# Shaping a minibinder against a bacterial HPr protein

A surface that mixes exposed hydrocarbon with charged groups poses an awkward chemical problem: a binder must cover the greasy parts while compensating any polar group it takes away from water. The target here, a bacterial HPr family phosphocarrier protein, presented such a surface across its helices and neighbouring loops.

Target sequence: MKRAEVECVISNELGLHLRAAAALVKIAEGFTSEVTLYRDGMSANGKSIIALVTLAAAKGMRLRIVAEGSDADEAVSALGVLVSDGFGEST

Starting binder, 91 residues: DIERLKLEFNLIRENLIGAYKRVKPEDREEFKEIIKMAIKELKEFLREEIKENKDNPEIVKELYELKKEFVEEMKEEMPDFKEFEKELENI

Predicted structure:
């Protein structure tokens, strides 16, 4: 079973708010891997919109994205790009 | 645990209402899909909590009251929420 991870920094003004969390879930659900996001000592299921908004990740914070499964490399690559692009929002 | 679930319902309610106040007419359909995603997760969390507490009728009653209160509060702040309340009916 593969495991992959990536670190990235939140760059959009609203951070991991509801719309951003929804975008992340839509991408994460396209992968069979389990996806977990970490902020400091907190963690969130990357396929749960509620868990993601609870993480309260703001602009400038570091996130660690961990995927475990057969498509783990592809999952963290796609999610890392999403976060680095500011969830498609103006920075 | 019912106290954690109460916090999650409240968090989602606050996030949805906040987003609703900012949503532009051209973004309404996208926002409705986000509402559906959040409701689906709340429904699943509620179903699991009811299942885990099936032998405790007072807790089950509290869980149904939590659902009822959430729907009433959402309809008060977001009149269009009425079209989504049926998503929570079959629990």

The binder faced the target with its first two helices. Each candidate was made from the working design, the best so far, and compared with it. All structures and binding effects are computed estimates that await experimental testing. Substitutions always refer to the binder, and target residues are identified as such.

## 1. Substitutions at 34, 42 and 45

The first candidate changed Ile34 to Asp, Leu42 to Phe and Phe45 to Leu, all in helix 2. Ile34 had rested against target Leu18, Arg19 and Ala22, and the other two against target Ile50.

The modelled interface deteriorated sharply, and the binder could not be placed reliably. Burying a carboxylate beside hydrocarbon is costly, although reshaping the cover over target Ile50 may also have mattered.

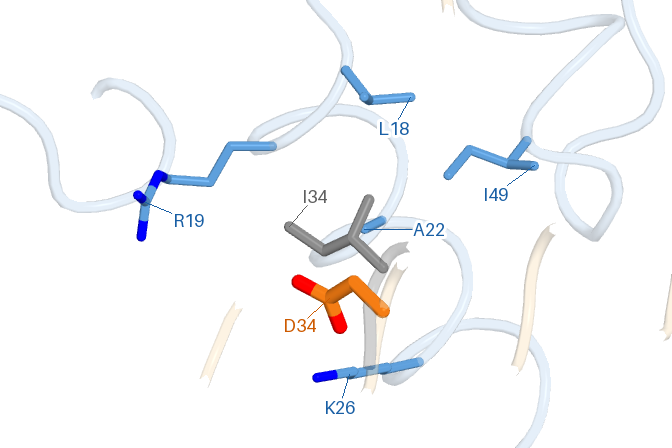
Ile34 to Asp, overlaid on the earlier pose near target Leu18, Arg19 and Ala22, with the old side chain gray, the new one orange and target residues blue. These views use one predicted model apiece and draw its polar contacts as dashes; the description keeps to bonds found in a majority of the models.

## 2. Substitutions at 11, 15 and 37

Next came Leu11 to Val, Asn15 to Arg and Met37 to Ile. In helix 1, Leu11 had contacted target Val53 and Thr54, while Asn15 grazed target Leu18 and Val53. Met37, in helix 2, lay against target Ala22, Val25 and Lys26.

This candidate ranked far lower, with no dependable binding arrangement. Valine's shorter reach, arginine's bulk or isoleucine's branching could each have contributed.

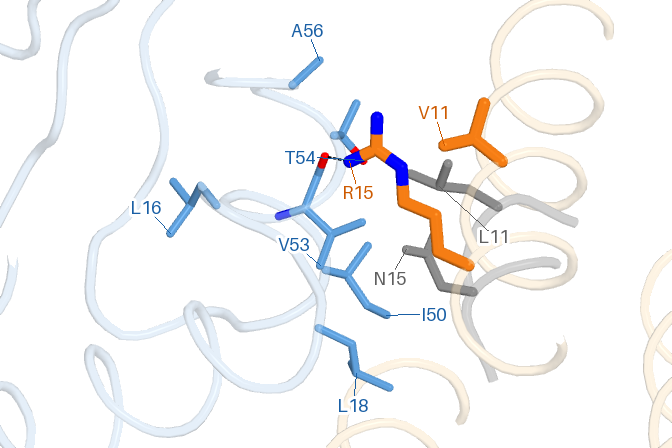
Asn15 to Arg and Leu11 to Val near target Leu18, Val53 and Thr54.

## 3. Substitution at 16

A single change took Leu16 to Met in helix 1, where the leucine had touched target Leu18.

The modelled interface improved greatly, making this the working design. Met16 kept the same partner, while binder Arg22 gained contact with target Leu14 and binder Ala38 with target Ile49. The flexible, unbranched methionine may have let both helices settle more comfortably.

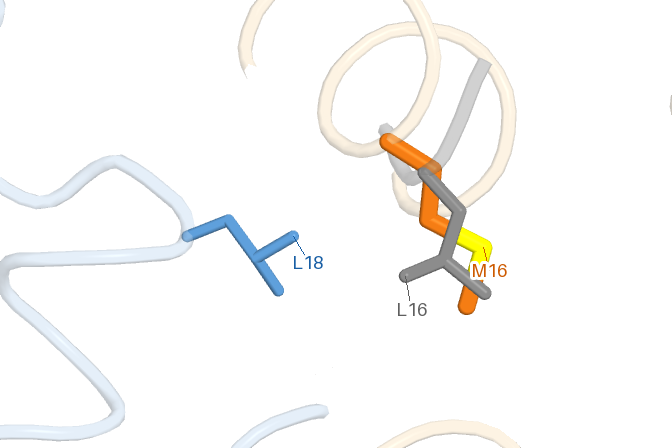
Leu16 to Met beside target Leu18.

## 4. Substitutions at 16 and 34

This candidate paired Met16 to Ile with Ile34 to Asn. Both old residues had contacted target Leu18, and Ile34 also reached target Arg19 and Ala22.

It ranked much lower, and its placement was uncertain. A second polar replacement at 34 had fared poorly, suggesting a need for hydrocarbon there, but branching at 16 was another possible cause.

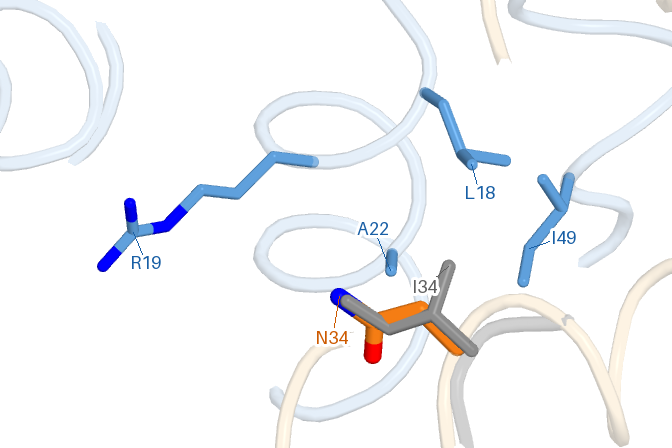
Ile34 to Asn near target Leu18, Arg19 and Ala22.

## 5. Substitutions at 22, 30 and 37

The substitutions were Arg22 to Leu, Glu30 to Gln and Met37 to Ala. Binder Arg22, in helix 1, had touched target Leu14 and hydrogen-bonded to target His17. In helix 2, Glu30 formed a salt bridge with target Arg19, and Met37 covered target Ala22 and Val25.

No trustworthy complex emerged, and the candidate ranked far lower. It sacrificed hydrogen bonding, charge and nonpolar surface together, so no single loss could be blamed.

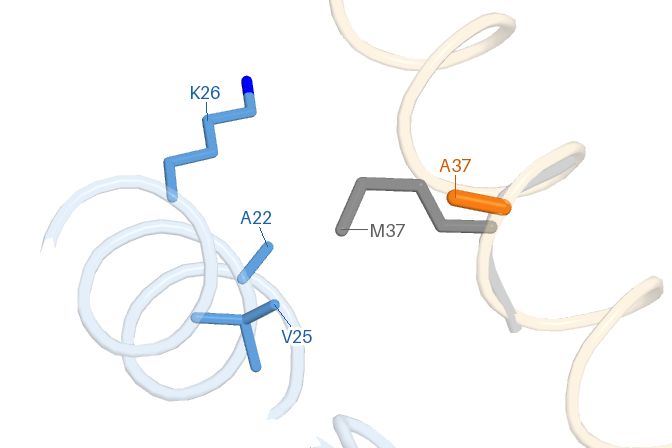
Met37 to Ala, overlaid on the earlier pose near target Ala22, Val25 and Lys26.

## 6. Substitutions at 38 and 41

In helix 2, Ala38 to Phe accompanied Glu41 to Gly. Ala38 had touched target Ile49. Glu41 lay against target Ser48, Ile49 and Ile50, hydrogen-bonding to the serine and to the backbone of both isoleucines.

The modelled interface deteriorated severely, leaving the binder's position unresolved. Glycine removed the hydrogen-bonding side chain and can weaken a helix, while phenylalanine may have been too large.

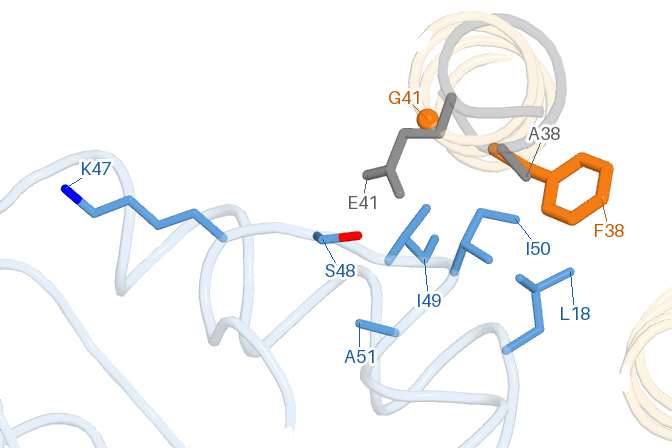
Glu41 to Gly and Ala38 to Phe near target Ser48, Ile49 and Ile50.

## 7. Substitution at 41

Glu41 to Val, made alone, replaced the residue hydrogen-bonded to target Ser48 and the backbone of target Ile49 and Ile50.

The candidate ranked far lower and lacked a credible pose. Those isoleucines begin a target helix, where backbone NH groups typically need an outside acceptor. Valine offers none, which probably explained the loss.

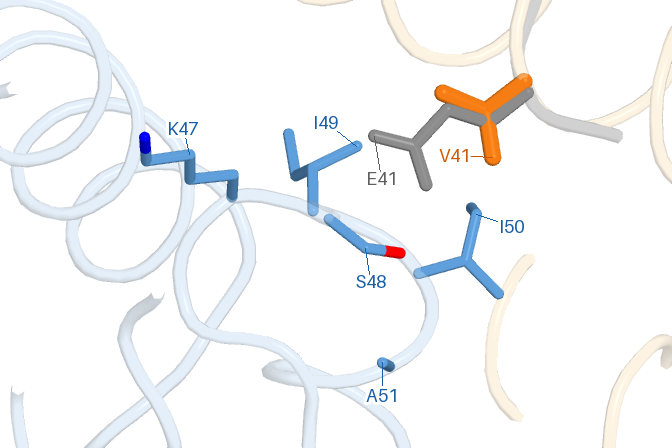
Glu41 to Val, overlaid on the earlier pose near target Ser48, Ile49 and Ile50.

## 8. Substitutions at 12, 41 and 45

Ile12 to Ser, Glu41 to Ala and Phe45 to Leu altered three neighbours of target Ile50. Ile12, in helix 1, had also touched target Val53, and Glu41 supplied the backbone hydrogen bonds.

Again the modelled interface deteriorated heavily, with no reliable placement. Losing the acceptor at 41 might have sufficed, though the smaller side chains at 12 and 45 also offered less nonpolar cover.

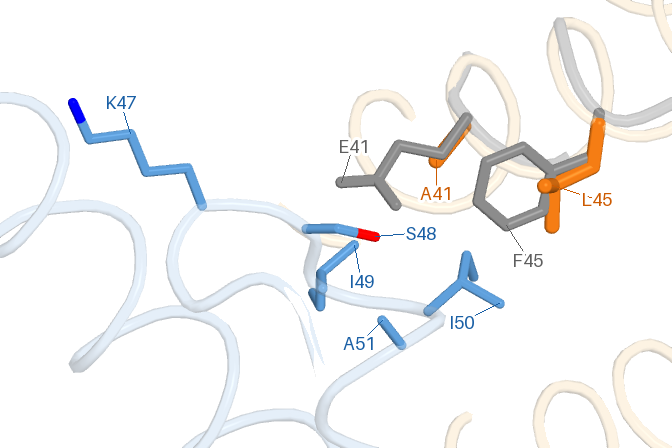
Glu41 to Ala and Phe45 to Leu, overlaid on the earlier pose near target Ser48, Ile49 and Ile50.

## 9. Substitution at 30

Glu30 to Ser changed the salt-bridge partner of target Arg19.

The result ranked much lower. Ser30 made no persistent target contact, and the packing shifted elsewhere: Asn15 gained target His17, Met37 traded target Val25 for Ile49, and Glu8 and Ala38 lost their contacts. The long, negatively charged side chain had apparently helped hold the binder in register.

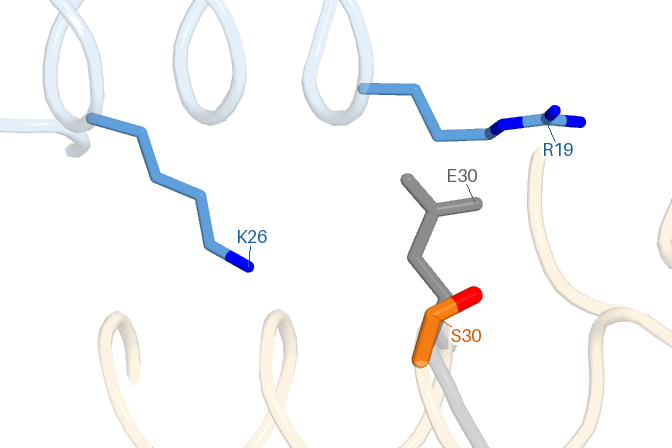
Glu30 to Ser near target Arg19 and Lys26.

## 10. Substitutions at 8 and 41

This candidate combined Glu8 to Lys with Glu41 to Gln. Glu8, in helix 1, had leaned on target Ile50, while Glu41 hydrogen-bonded to target Ser48 and the adjoining backbone.

It ranked higher and became the working design. Lys8 contacted target Thr54, and Gln41 kept both backbone hydrogen bonds, though not the one to the serine. Ile12 moved from target Val53 to Thr54, and binder Ala19 took over from Asn15 and Met16 against target Leu18.

Glutamine retains glutamate's reach and an accepting oxygen, so charge appeared dispensable at 41. Either substitution could have supplied the gain.

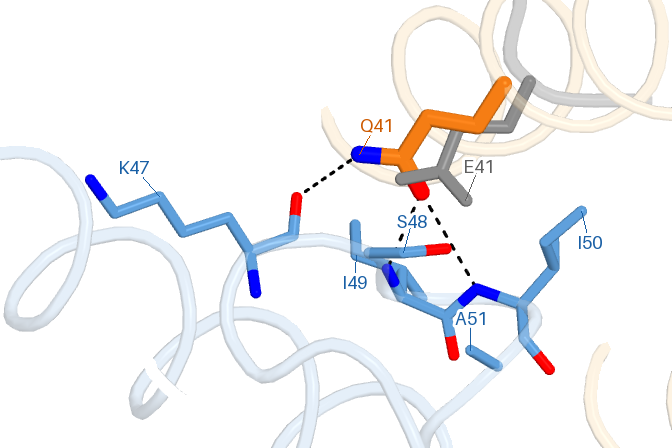
Glu41 to Gln near target Ser48, Ile49 and Ile50.

## 11. Substitutions at 30 and 31

Glu30 to Lys was tried with Phe31 to Tyr. Glu30 had paired with target Arg19, while its neighbour only brushed target Leu18.

A large deterioration of the modelled interface followed. Tyr31 packed against target Leu18 and Arg19, but Lys30 found no lasting partner. Replacing attraction to the arginine with like charge was the likelier cause, given the result with serine.

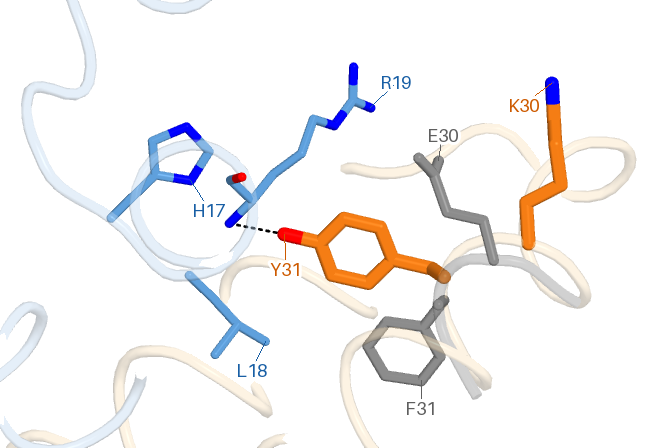
Phe31 to Tyr and Glu30 to Lys near target Leu18 and Arg19.

## 12. Substitutions at 19 and 38

Ala19 to Met and Ala38 to Leu enlarged one residue on each helix. Binder Ala19 had contacted target Leu18, and Ala38 lay just within reach of target Ile49 and Ile50.

The candidate ranked far lower. Met19 touched target Leu18 and Arg19, and Leu38 touched target Leu18 and Ile49. However, Gln41 lost its hydrogen bond to the target Ile50 backbone, and Ile12 left target Thr54. The added bulk may have wedged the surfaces apart.

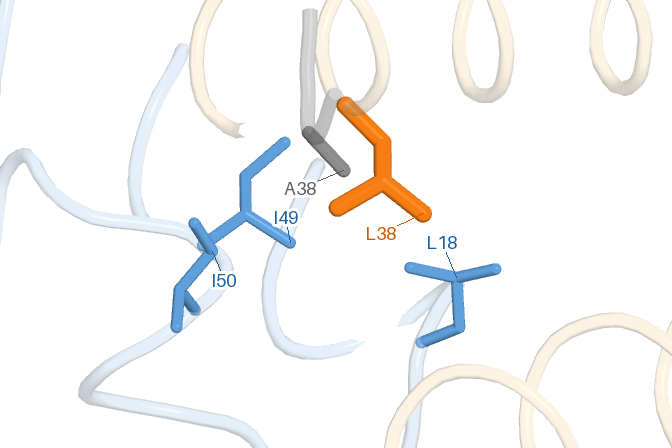
Ala38 to Leu among target Leu18, Ile49 and Ile50.

## 13. Substitution at 42

Leu42 to Gln changed one of the helix 2 residues covering target Ile50.

The modelled interface deteriorated greatly, and no convincing pose remained. An isoleucine side chain offers an amide no hydrogen bonds, so this position probably needed to stay nonpolar.

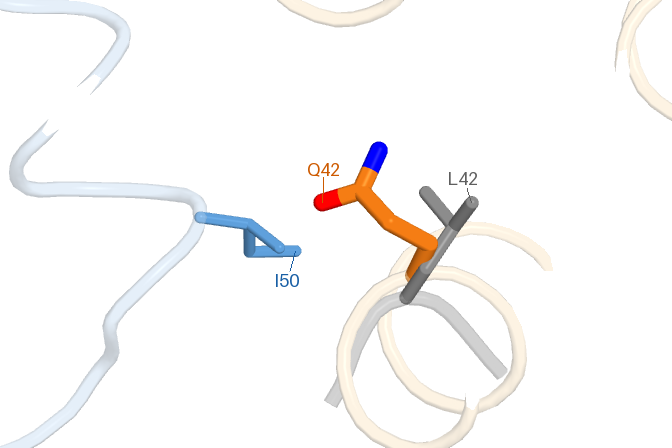
Leu42 to Gln, overlaid on the earlier pose beside target Ile50.

## 14. Substitutions at 15 and 41

Asn15 to His and Gln41 to Phe replaced two amides with rings. Asn15 had hydrogen-bonded to the target Leu18 backbone and touched target Val53. Gln41 bonded to the backbone of target Ile49 and Ile50.

Ranking far lower, this candidate could not be positioned with confidence. Phenylalanine cannot replace those bonds at 41, and histidine may have fitted poorly at 15.

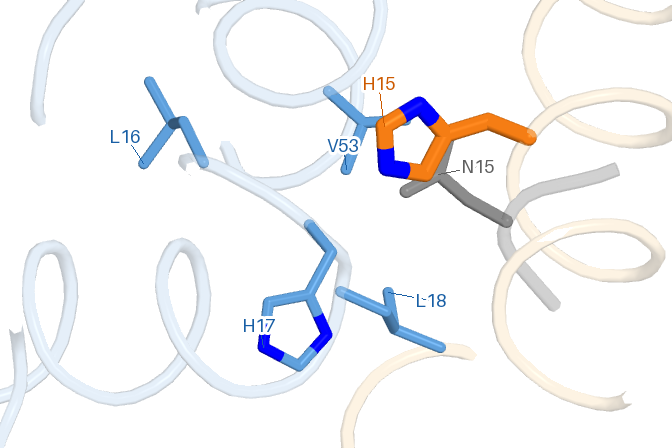
Asn15 to His near target His17, Leu18 and Val53.

## 15. Substitutions at 9, 31 and 37

The changes were Phe9 to Met, Phe31 to Leu and Met37 to Lys. Phe9, in helix 1, had no regular target contact, Phe31 skimmed target Leu18, and Met37 rested on target Ile49.

The modelled interface improved, and all three were carried into the working design. Lys37 kept the contact with target Ile49 and added a salt bridge to target Glu29. Leu31 and Asp27 packed against target Arg19 as Ile34 left it, and Met16 regained target Leu18. Met9 stayed out of contact.

Lysine's hydrocarbon stem and charged tip plausibly suited this boundary between greasy and acidic surface, although its contribution was not isolated.

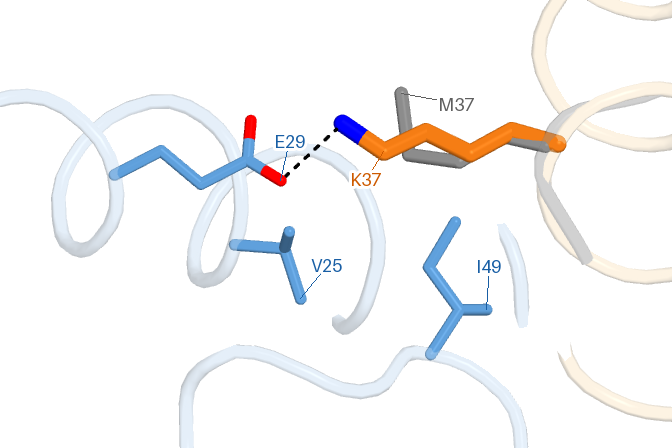
Met37 to Lys near target Val25, Glu29 and Ile49.

## 16. Substitution at 16

Met16 to Gly removed a side chain that lay against target Leu18.

The candidate ranked much lower, with its docking left uncertain. Glycine probably both uncovered the target leucine and loosened helix 1.

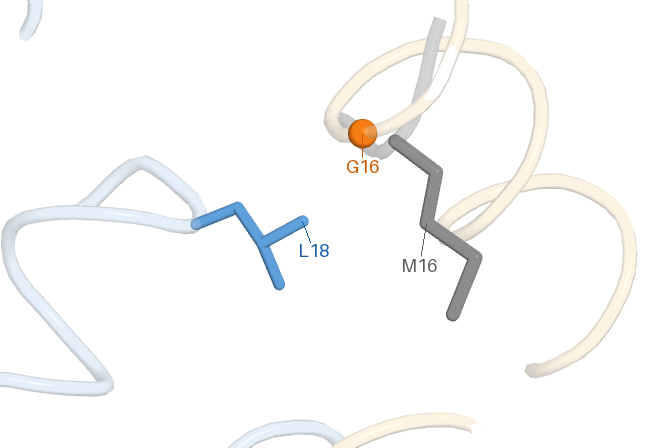
Met16 to Gly beside target Leu18.

## 17. Substitution at 38

Ala38 to Ile enlarged the residue facing target Ile49.

The modelled interface deteriorated substantially. Ile38 reached target Leu18, Ile49 and Ile50, but Leu42 and Phe45 both lost target Ile50, and Leu31 lost target Arg19. Together with the phenylalanine and leucine candidates, this suggested that bulk at 38 displaced more useful packing nearby.

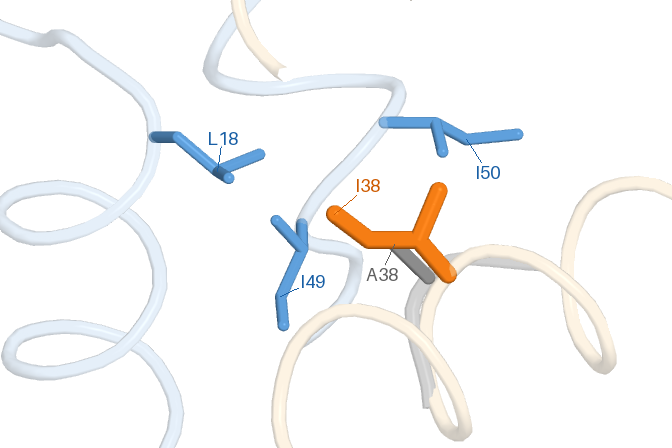
Ala38 to Ile among target Leu18, Ile49 and Ile50.

## 18. Substitutions at 8, 15 and 27

This candidate carried Lys8 to Asn, Asn15 to Met and Asp27 to Ala. Lys8 had touched target Thr54, and Asn15 bonded to the target Leu18 backbone and touched target Val53. Asp27, in helix 2, formed a salt bridge with target Arg19.

It ranked far lower. Asn8 retained target Thr54 and Met15 contacted target His17 and Val53, but the backbone bond and Asp27's salt bridge were gone. Met16 and Leu31 also lost their contacts. Either missing polar link could have loosened this region.

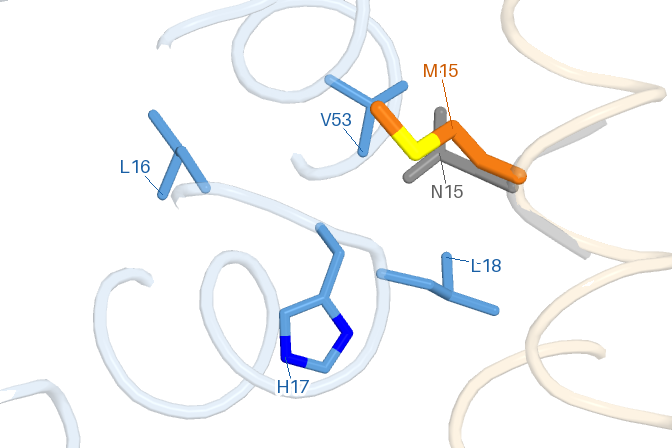
Asn15 to Met near target His17, Leu18 and Val53.

## The resulting design

Candidate 15 was the best overall, ranking far higher than the start with a confidently predicted interface. It carried Glu8 to Lys, Phe9 to Met, Leu16 to Met, Phe31 to Leu, Met37 to Lys and Glu41 to Gln.

Final sequence: DIERLKLKMNLIRENMIGAYKRVKPEDREELKEIIKKAIKQLKEFLREEIKENKDNPEIVKELYELKKEFVEEMKEEMPDFKEFEKELENI

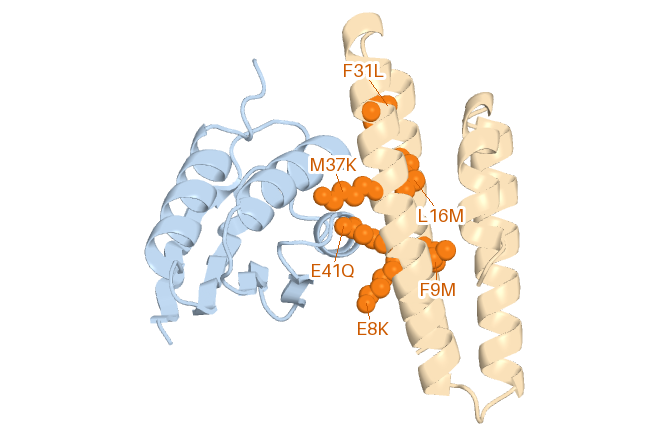
The final complex, with the target pale blue, the binder pale orange and side chains that differ from the start as orange spheres.

## What this target wants from a binder

The predictions favored fitted nonpolar cover on two patches: Ile12, Leu42 and Phe45 around target Ile50, and Met16, Ala19 and Ile34 around target Leu18. Single substitutions supported a flexible hydrophobic residue at 16, a nonpolar one at 42 and a small one at 38.

They also favored precise polar partners, most clearly a long hydrogen-bond acceptor at 41 for the backbone of target Ile49 and Ile50, and glutamate at 30 for target Arg19. Asn15 at the target Leu18 backbone, Asp27 at target Arg19 and Lys37 at target Glu29 completed the pattern, though these were only tested alongside other changes.

The modelled interface fared worst when those polar links were removed, nonpolar cover was stripped or made polar, or position 38 was enlarged. Extra local contact did not compensate for disturbing the surrounding fit.